The target is a DUF2987 domain-containing protein from Betaproteobacteria; the sequence below may be only one domain of it.

Target sequence: MRISIYSIFWFIGLLSFSPAHAKFELQGTKAVIAQLDQGSEVQIGTVNFQLHSQGKHEFTLELDHTKFTDFFLSMREFKCLAGETEVSCHVPYPYKSPNIVSAEDYAWLEHRLLFMFKRPSEFGAKLWNGIYFKFAIEGDTLVGVPQAVDLNKIGAPPVDLNEPPYPDQDRHDTNIEQRLVKALVIR

The binder is a 68-residue minibinder made of three helices.

Starting binder: MSAKEIEELRKELHVLLKKQIKHMKKHGKLSPKLHVQIQEVSDKYPEELRVVTFLDIMKELGPEEDKE

This is the structural model for those sequences.
Amino acid sequence: MRISIYSIFWFIGLLSFSPAHAKFELQGTKAVIAQLDQGSEVQIGTVNFQLHSQGKHEFTLELDHTKFTDFFLSMREFKCLAGETEVSCHVPYPYKSPNIVSAEDYAWLEHRLLFMFKRPSEFGAKLWNGIYFKFAIEGDTLVGVPQAVDLNKIGAPPVDLNEPPYPDQDRHDTNIEQRLVKALVIR
Amino acid sequence: MSAKEIEELRKELHVLLKKQIKHMKKHGKLSPKLHVQIQEVSDKYPEELRVVTFLDIMKELGPEEDKE
């Protein structure tokens, strides 16, 4: 008499797969959260997504400057999160660029969230200490993992303003263990 | 703003940033006076050029990473 029980349980199991399609929705206002070393989180802003055209979504990023505690070299644009061993500063993207993303391509949002890091005691900029957060969907959340970039590349206008300057070959591993900002999370 | 005015502001910003780097190396913290001066000059600078100008000046000043 074991066969009929397994048949019912199998059918119920199939009906419960609906949550497995959970994906990040490119709609509405979401928190932008920095996950820091030692397990703390800071909501550093919001991003709003809305449908622009088929498969493409417009985004609007707004950083909460009250969450940043310092300025790199007193420049208002370069707002910083400070930790015990590292300071991580937002680097605003300086050129006209699209505010468009898709489920397969978050590049322009990623370029709005460039950072650079330094030790608290260092003062001069090391433009090769750039950080690019590469987003991937994890359930209903975007998780950006840090990659190393050379900020010299955005020191001059790009030839094509519609071509993101940091493709895969220009992004490299960074020592995540040493980074203050372990991830950016959008949920 | 004219190209000449922008160039004069850039030169002023370069001098102030260099002084602030020197102050940080000597005292371990930013000068409050230079902080105000840098922000006043930066606020006059065309907004769309501020980030690029800062990156360019930092490239000119070079990393102050004391090596040995």

The modelled site centers on the target's F71–F78 loop and strand edge, where greasy F72, L73, M75 and F78 sit among polar S74 and charged R76 and E77. Around it lie P92, P94 and Y95, the F123–L127 loop, and a patch at I154–A156. Helix 1 of the binder faces L73, M75 and F123, helix 2 faces S74 and R76, and helix 3 spans E77, the prolines and the F123–L127 loop. Structures and binding changes alike were computed with a structure prediction model, not measured in the lab.

## I38L + L55A

The first design changed two apolar residues of the binder. I38, on helix 2, packed against the target's S74; L55, on helix 3, packed against I154. Bearing both substitutions, the binder was predicted to bind the target far less strongly, so the start remained the best design so far. The model could not place this binder reliably, so there are no new contacts to read. Alanine's smaller apolar surface may have cost something at 55, but the two mutations were not separated.

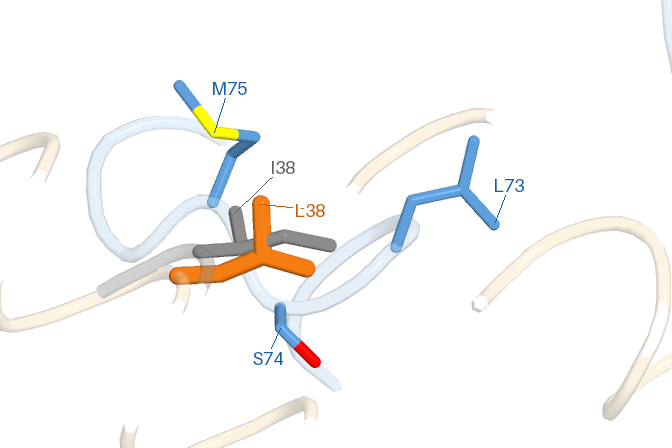
Close-up of I38L, with the old side chain gray, the new one orange, and the target's L73, S74 and M75 blue. Each close-up shows one of several predicted models, with close polar atoms joined by dashes; a bond that most other predictions lack is treated as absent in the text.

## D43H + E48Y

D43, on helix 2, formed a salt bridge with the target's R76, while E48, on helix 3, came only loosely near P94. The predicted call on this pair was reduced binding, and it was set aside. H43 still hydrogen-bonded to R76 and packed on it, and Y48 gained packing on P94. A likely reason is charge: histidine is mostly neutral near physiological pH, so it answers R76 less well than aspartate.

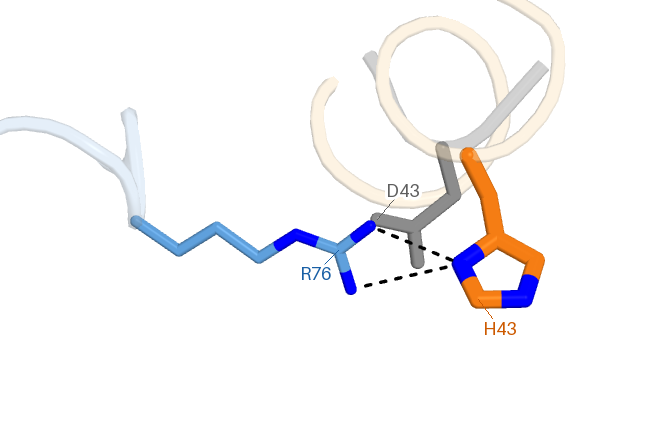
Close-up of D43H beside the target's R76.

## L30E + F54H

L30, in the loop between helices 1 and 2, packed on the target's F123. F54, on helix 3, packed on F72, L73, M75 and F78. According to the prediction, the two mutations made the binder about as good at holding the target as before, and they were not carried forward. E30 was left with a slight contact to S74, and H54 kept M75 and F78 but lost F72 and L73. The contacts alone don't explain why this loss had no predicted cost.

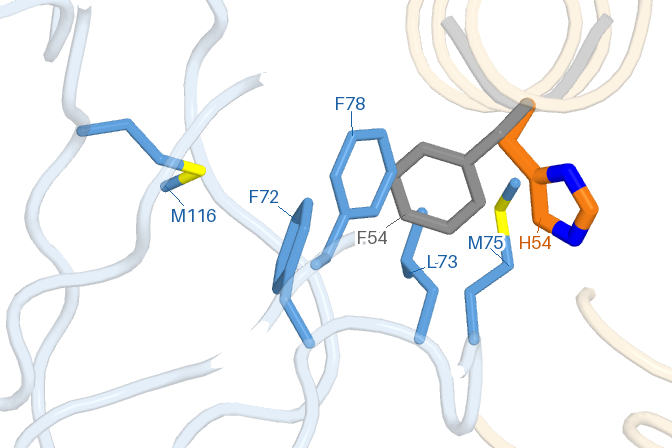
Close-up of F54H, with the target's F72, L73, M75, F78 and M116.

## I38E + M58Q

I38 packed on the target's S74, and M58, on helix 3, packed on L73 and A125. With I38E and M58Q in place, binding dropped, per model, and the start was kept. E38 hydrogen-bonded to S74; Q58 hydrogen-bonded to the backbone of A125 and packed on A125 and L127, but no longer on L73. Exchanging apolar side chains for polar ones probably cost more than the new hydrogen bonds returned.

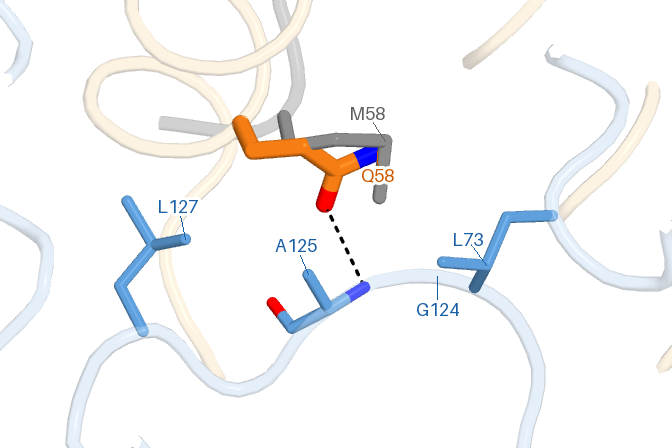
Close-up of M58Q, with the target's L73, G124, A125 and L127.

## L13V + R50E

L13, on helix 1, packed on the target's M75. R50, on helix 3, packed on E77 and formed a salt bridge with it. Bearing these substitutions, the binder was predicted to bind far less strongly, and the start stayed in place. V13 kept only a marginal contact with M75, while E50 sat near E77 with the same negative charge. Replacing attraction with repulsion is a likely contributor, though the shorter V13 changed at the same time.

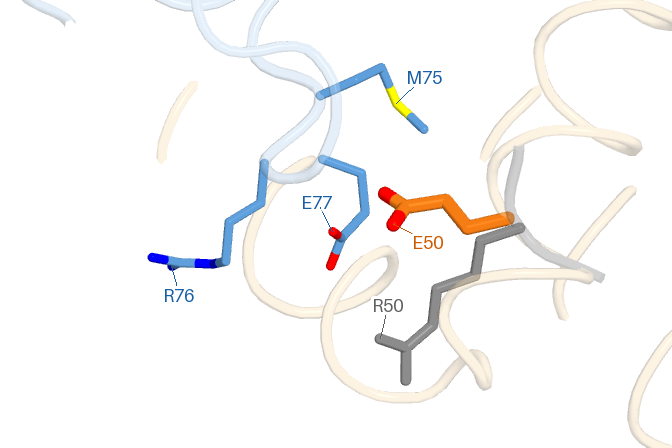
Close-up of R50E, with the target's M75, R76 and E77.

## S42Y + V51L

S42, on helix 2, made slight contact with the target's M75 and E77. V51, on helix 3, packed on E77, F78, P92 and P94. The predicted call was a large reduction in binding, so this design was dropped. Y42 packed on M75 and E77, and L51 kept F78 and both prolines but lost E77. R50's salt bridge with E77 also disappeared, which may be part of the cost; which mutation disturbed it is unresolved.

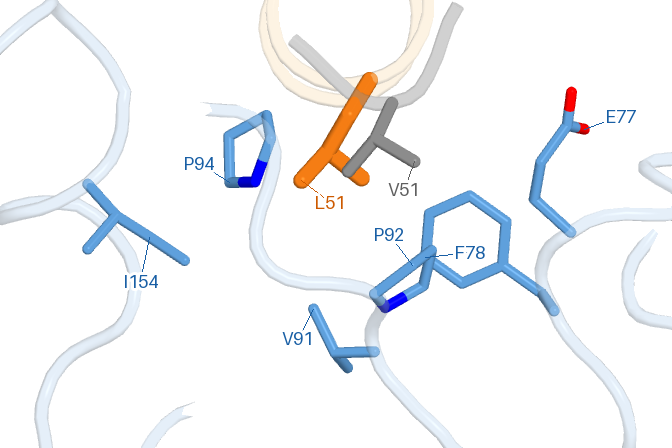
Close-up of V51L, with the target's E77, F78, V91, P92, P94 and I154.

## L30K + T53I

L30 packed on the target's F123; T53, on helix 3, had no steady target contact. According to the prediction, this pair made the binder better at holding the target, and it became the best design so far. K30 formed a salt bridge with D70 and hydrogen-bonded to the backbone of F71. I53 still had no steady target contact. The new charge pairing may have helped, but T53I arrived with it and the credit cannot be divided.

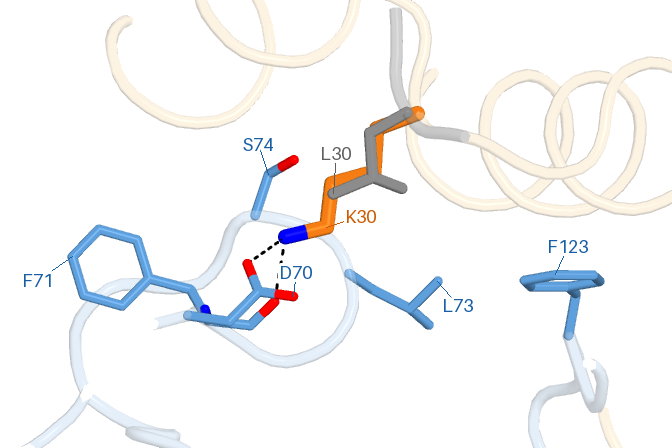
Close-up of L30K, with the target's D70, F71, L73, S74 and F123.

## I21V + M24I

From here the background carried K30 and I53. In its pose, I21 packed on the target's L73 and A125, and M24 on F123; both lie on helix 1. With these two mutations, binding fell, per model, and the background was unchanged. V21 packed on L73 and F123 but not A125, while I24 still packed on F123. Valine's smaller side chain may fill the space at 21 less fully.

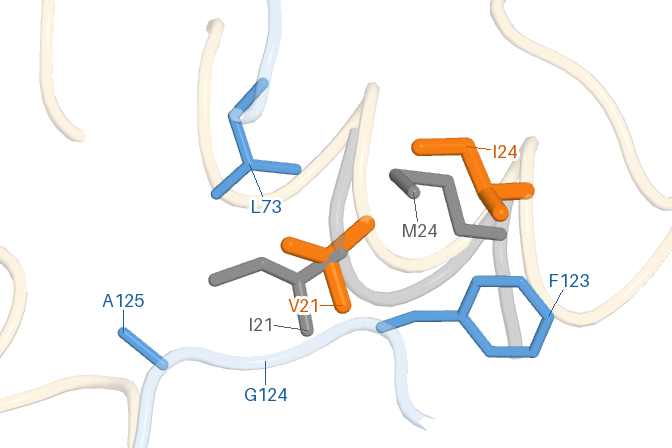
Close-up of I21V and M24I, with the target's L73, F123, G124 and A125.

## D43W + D66E

D43 held its salt bridge with the target's R76, and D66, near the end of helix 3, formed one with K126. Bearing both substitutions, the binder was predicted to bind far less strongly, and it was not kept. W43 packed on R76 but could not pair with its charge, and E66 had no steady target contact. The loss of two salt bridges is a plausible reason.

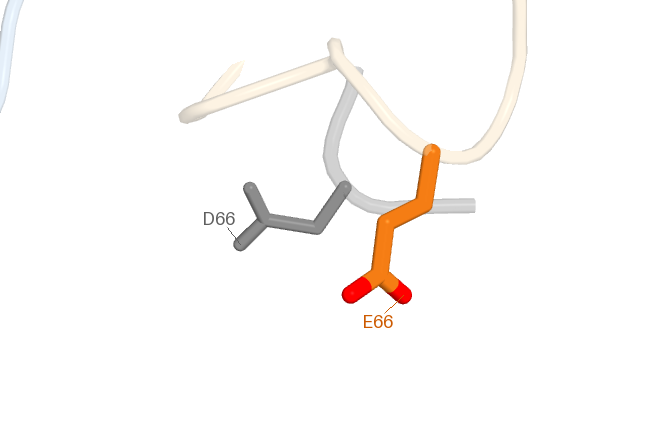
Close-up of D66E, with the old binder laid onto the new pose and no target residue close enough to be drawn.

## V51M + D56L

V51 packed on the target's E77, F78, P92 and P94; D56, also on helix 3, only brushed G155. The predicted call was a large reduction in binding, leaving the best design so far as it was. M51 kept the prolines but lost E77 and F78, L55 also lost F78, and L56 gained nothing beyond the same slight contact. Methionine's longer side chain may suit this spot less well than compact valine.

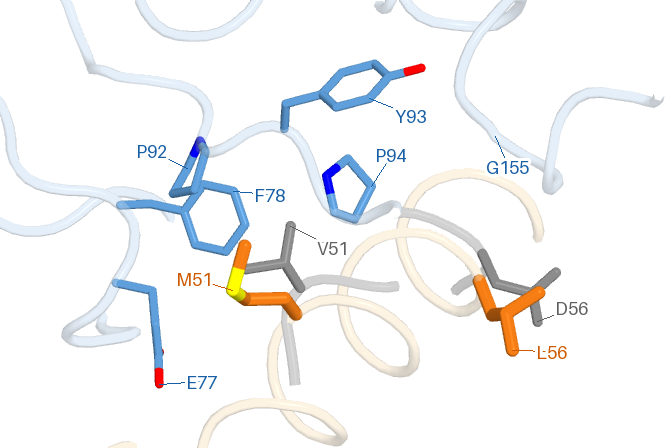
Close-up of V51M and D56L, with the target's E77, F78, P92, Y93, P94 and G155.

## K30V + V51Y

K30 held its salt bridge with the target's D70 and its hydrogen bond to the backbone of F71; V51 made the four contacts just described. According to the prediction, the pair made the binder far worse at holding the target, and it was rejected. V30 packed on F123, and Y51 on F78, V91, P94 and I154. The whole pose shifted, and Q20 lost its hydrogen bond to S74. Tyrosine's bulk may have forced the shift, but V30 could have contributed.

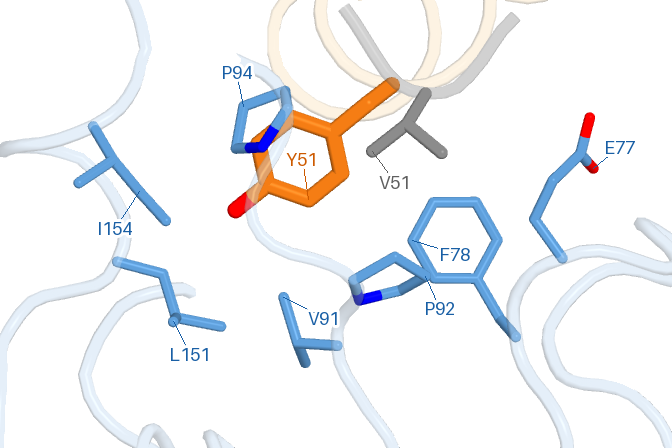
Close-up of V51Y, with the target's E77, F78, V91, P92, P94, L151 and I154.

## I21V + M24V

The same two helix 1 positions were changed again: I21, on the target's L73 and A125, and M24, on F123. With valine at both, binding dropped sharply, per model, and the design was discarded. V21 and V24 each packed on F123, but Q20 lost its hydrogen bond to S74. I21V with M24I had a milder predicted loss, so at 24, beside V21, isoleucine was favored over the smaller valine.

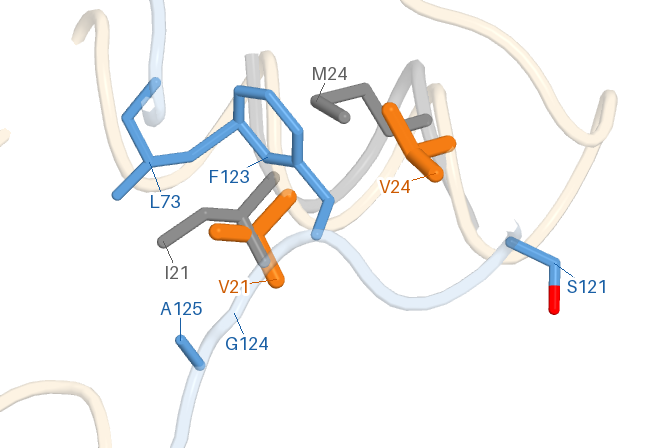
Close-up of I21V and M24V, with the target's L73, S121, F123, G124 and A125.

## Q39R + L61F

Q39, on helix 2, hydrogen-bonded to the target's R76 and packed on it; L61, on helix 3, lay at the edge of A125. Bearing both substitutions, the binder was predicted to bind far less strongly, and the background stood. R39 put a second positive charge near R76, and F61 made only slight contact with G124. Repulsion between the arginines is a likely part of the loss.

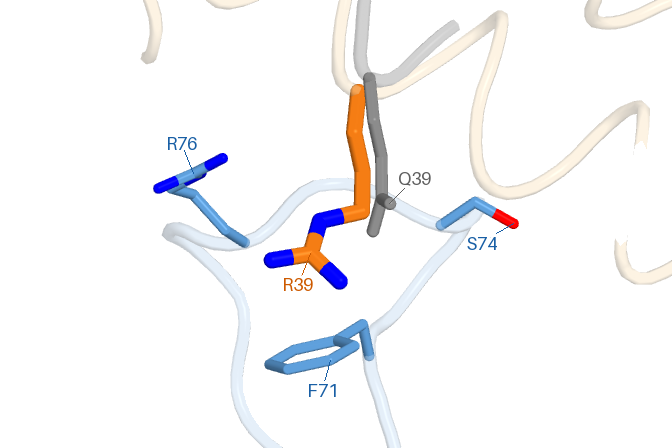
Close-up of Q39R, with the target's F71, S74 and R76.

## L17V + S42G

L17, on helix 1, had marginal contact with the target's L73, and S42 packed on M75. The predicted call was again a large reduction, and neither mutation was kept. V17 packed on L73 and M75, while G42, lacking a side chain, had no steady contact. F54 lost F72 and L73, and M58 moved from L73 to F72, F78 and M116. The contacts don't show which mutation caused this rearrangement.

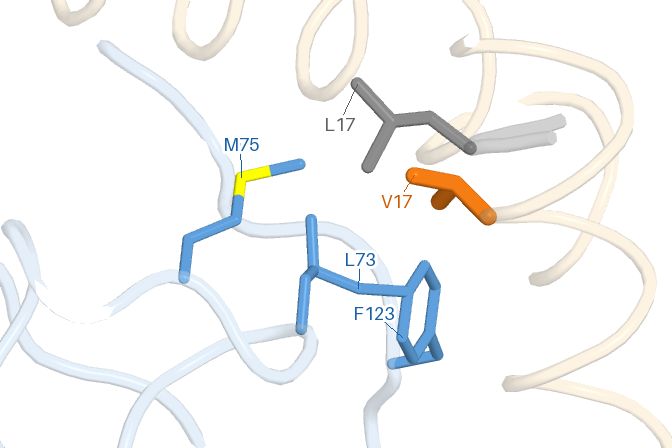
Close-up of L17V, with the target's L73, M75 and F123.

## L17F + Q39M

L17 again started at the edge of the target's L73, with Q39 hydrogen-bonded to R76 and packed on it. According to the prediction, the pair made the binder far worse at holding the target, and it was dropped. F17 packed on F123, and M39 on S74 and R76. Methionine cannot replace glutamine's hydrogen bond to R76, a likely cost; Q20's bond to S74 was lost as well.

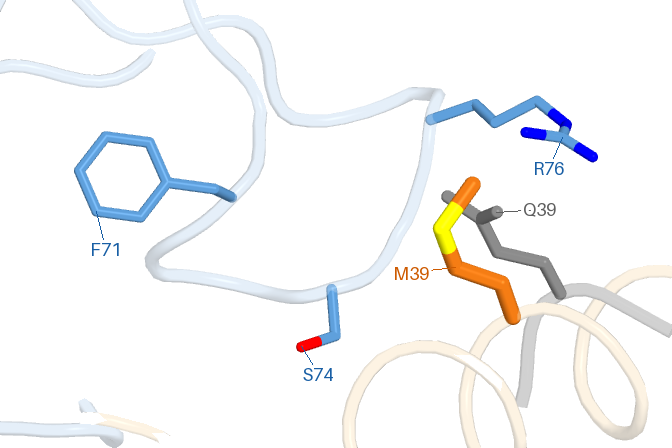
Close-up of Q39M, with the target's F71, S74 and R76.

## K30L + Y45L

K30 had its salt bridge with the target's D70 and its hydrogen bond to the backbone of F71. Y45, in the loop before helix 3, had no steady target contact. With both changed to leucine, binding rose, per model, and this became the best design so far. L30 packed on L73, and L45 still touched nothing steadily. Apolar packing may have repaid the lost charge pairing, but the contacts don't settle how much came from Y45L.

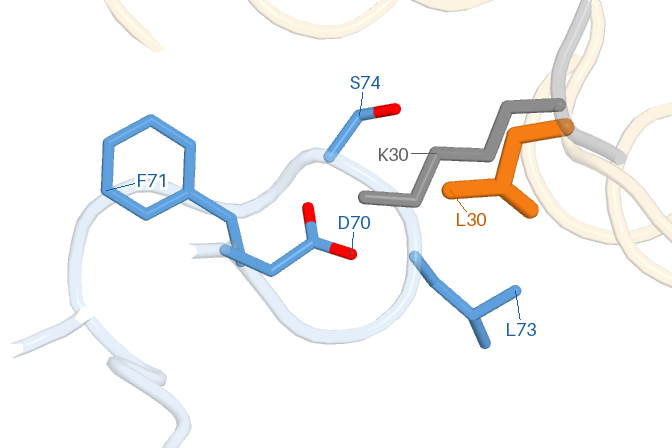
Close-up of K30L, with the target's D70, F71, L73 and S74.

## What this target wants

The last design was the best overall, with a large predicted gain over the start. Since residue 30 had returned to leucine, only T53I and Y45L separated the two.

Final binder: MSAKEIEELRKELHVLLKKQIKHMKKHGKLSPKLHVQIQEVSDKLPEELRVVIFLDIMKELGPEEDKE

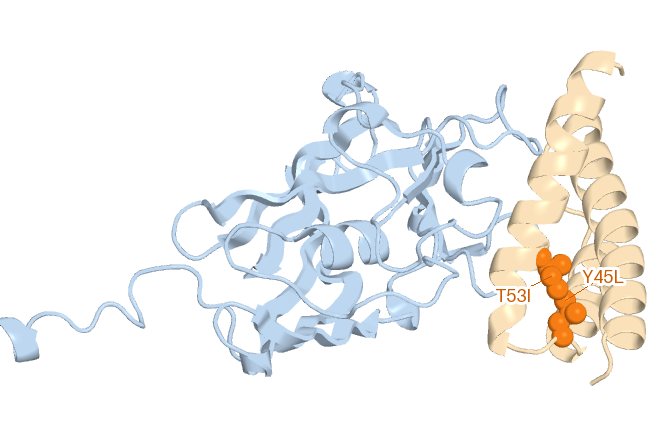
The whole final complex, with the target pale blue, the binder pale orange, and the side chains that differ from the start as orange spheres.

The predictions favor matching the target's charges. R50 suits E77, and D43 suits R76: both replacements at 43 lost the full charge pairing and fared worse. Q39 suits R76 and S74 by hydrogen bonding; avoid another positive charge there. D66 is worth keeping for K126, though its only test was paired with D43W.

Beside F78, P92 and P94, keep V51. Leucine, methionine and tyrosine all came with large predicted losses, though each had a partner mutation. On helix 1, keep I21 and M24 against L73, A125 and F123, and avoid trimming both to valine. Apolar I38 and M58 also look worth keeping, as does L17, with the same caution about paired mutations.

Position 30 is more permissive: leucine and lysine both appeared in improved designs. F54 makes broad apolar contact, yet histidine there, with L30E, carried no predicted penalty. Finally, look beyond direct contacts: I53 and L45 touch nothing steadily, yet together they account for the final predicted gain. Better support of the binder's own fold is one possible reason, but the contacts cannot confirm it.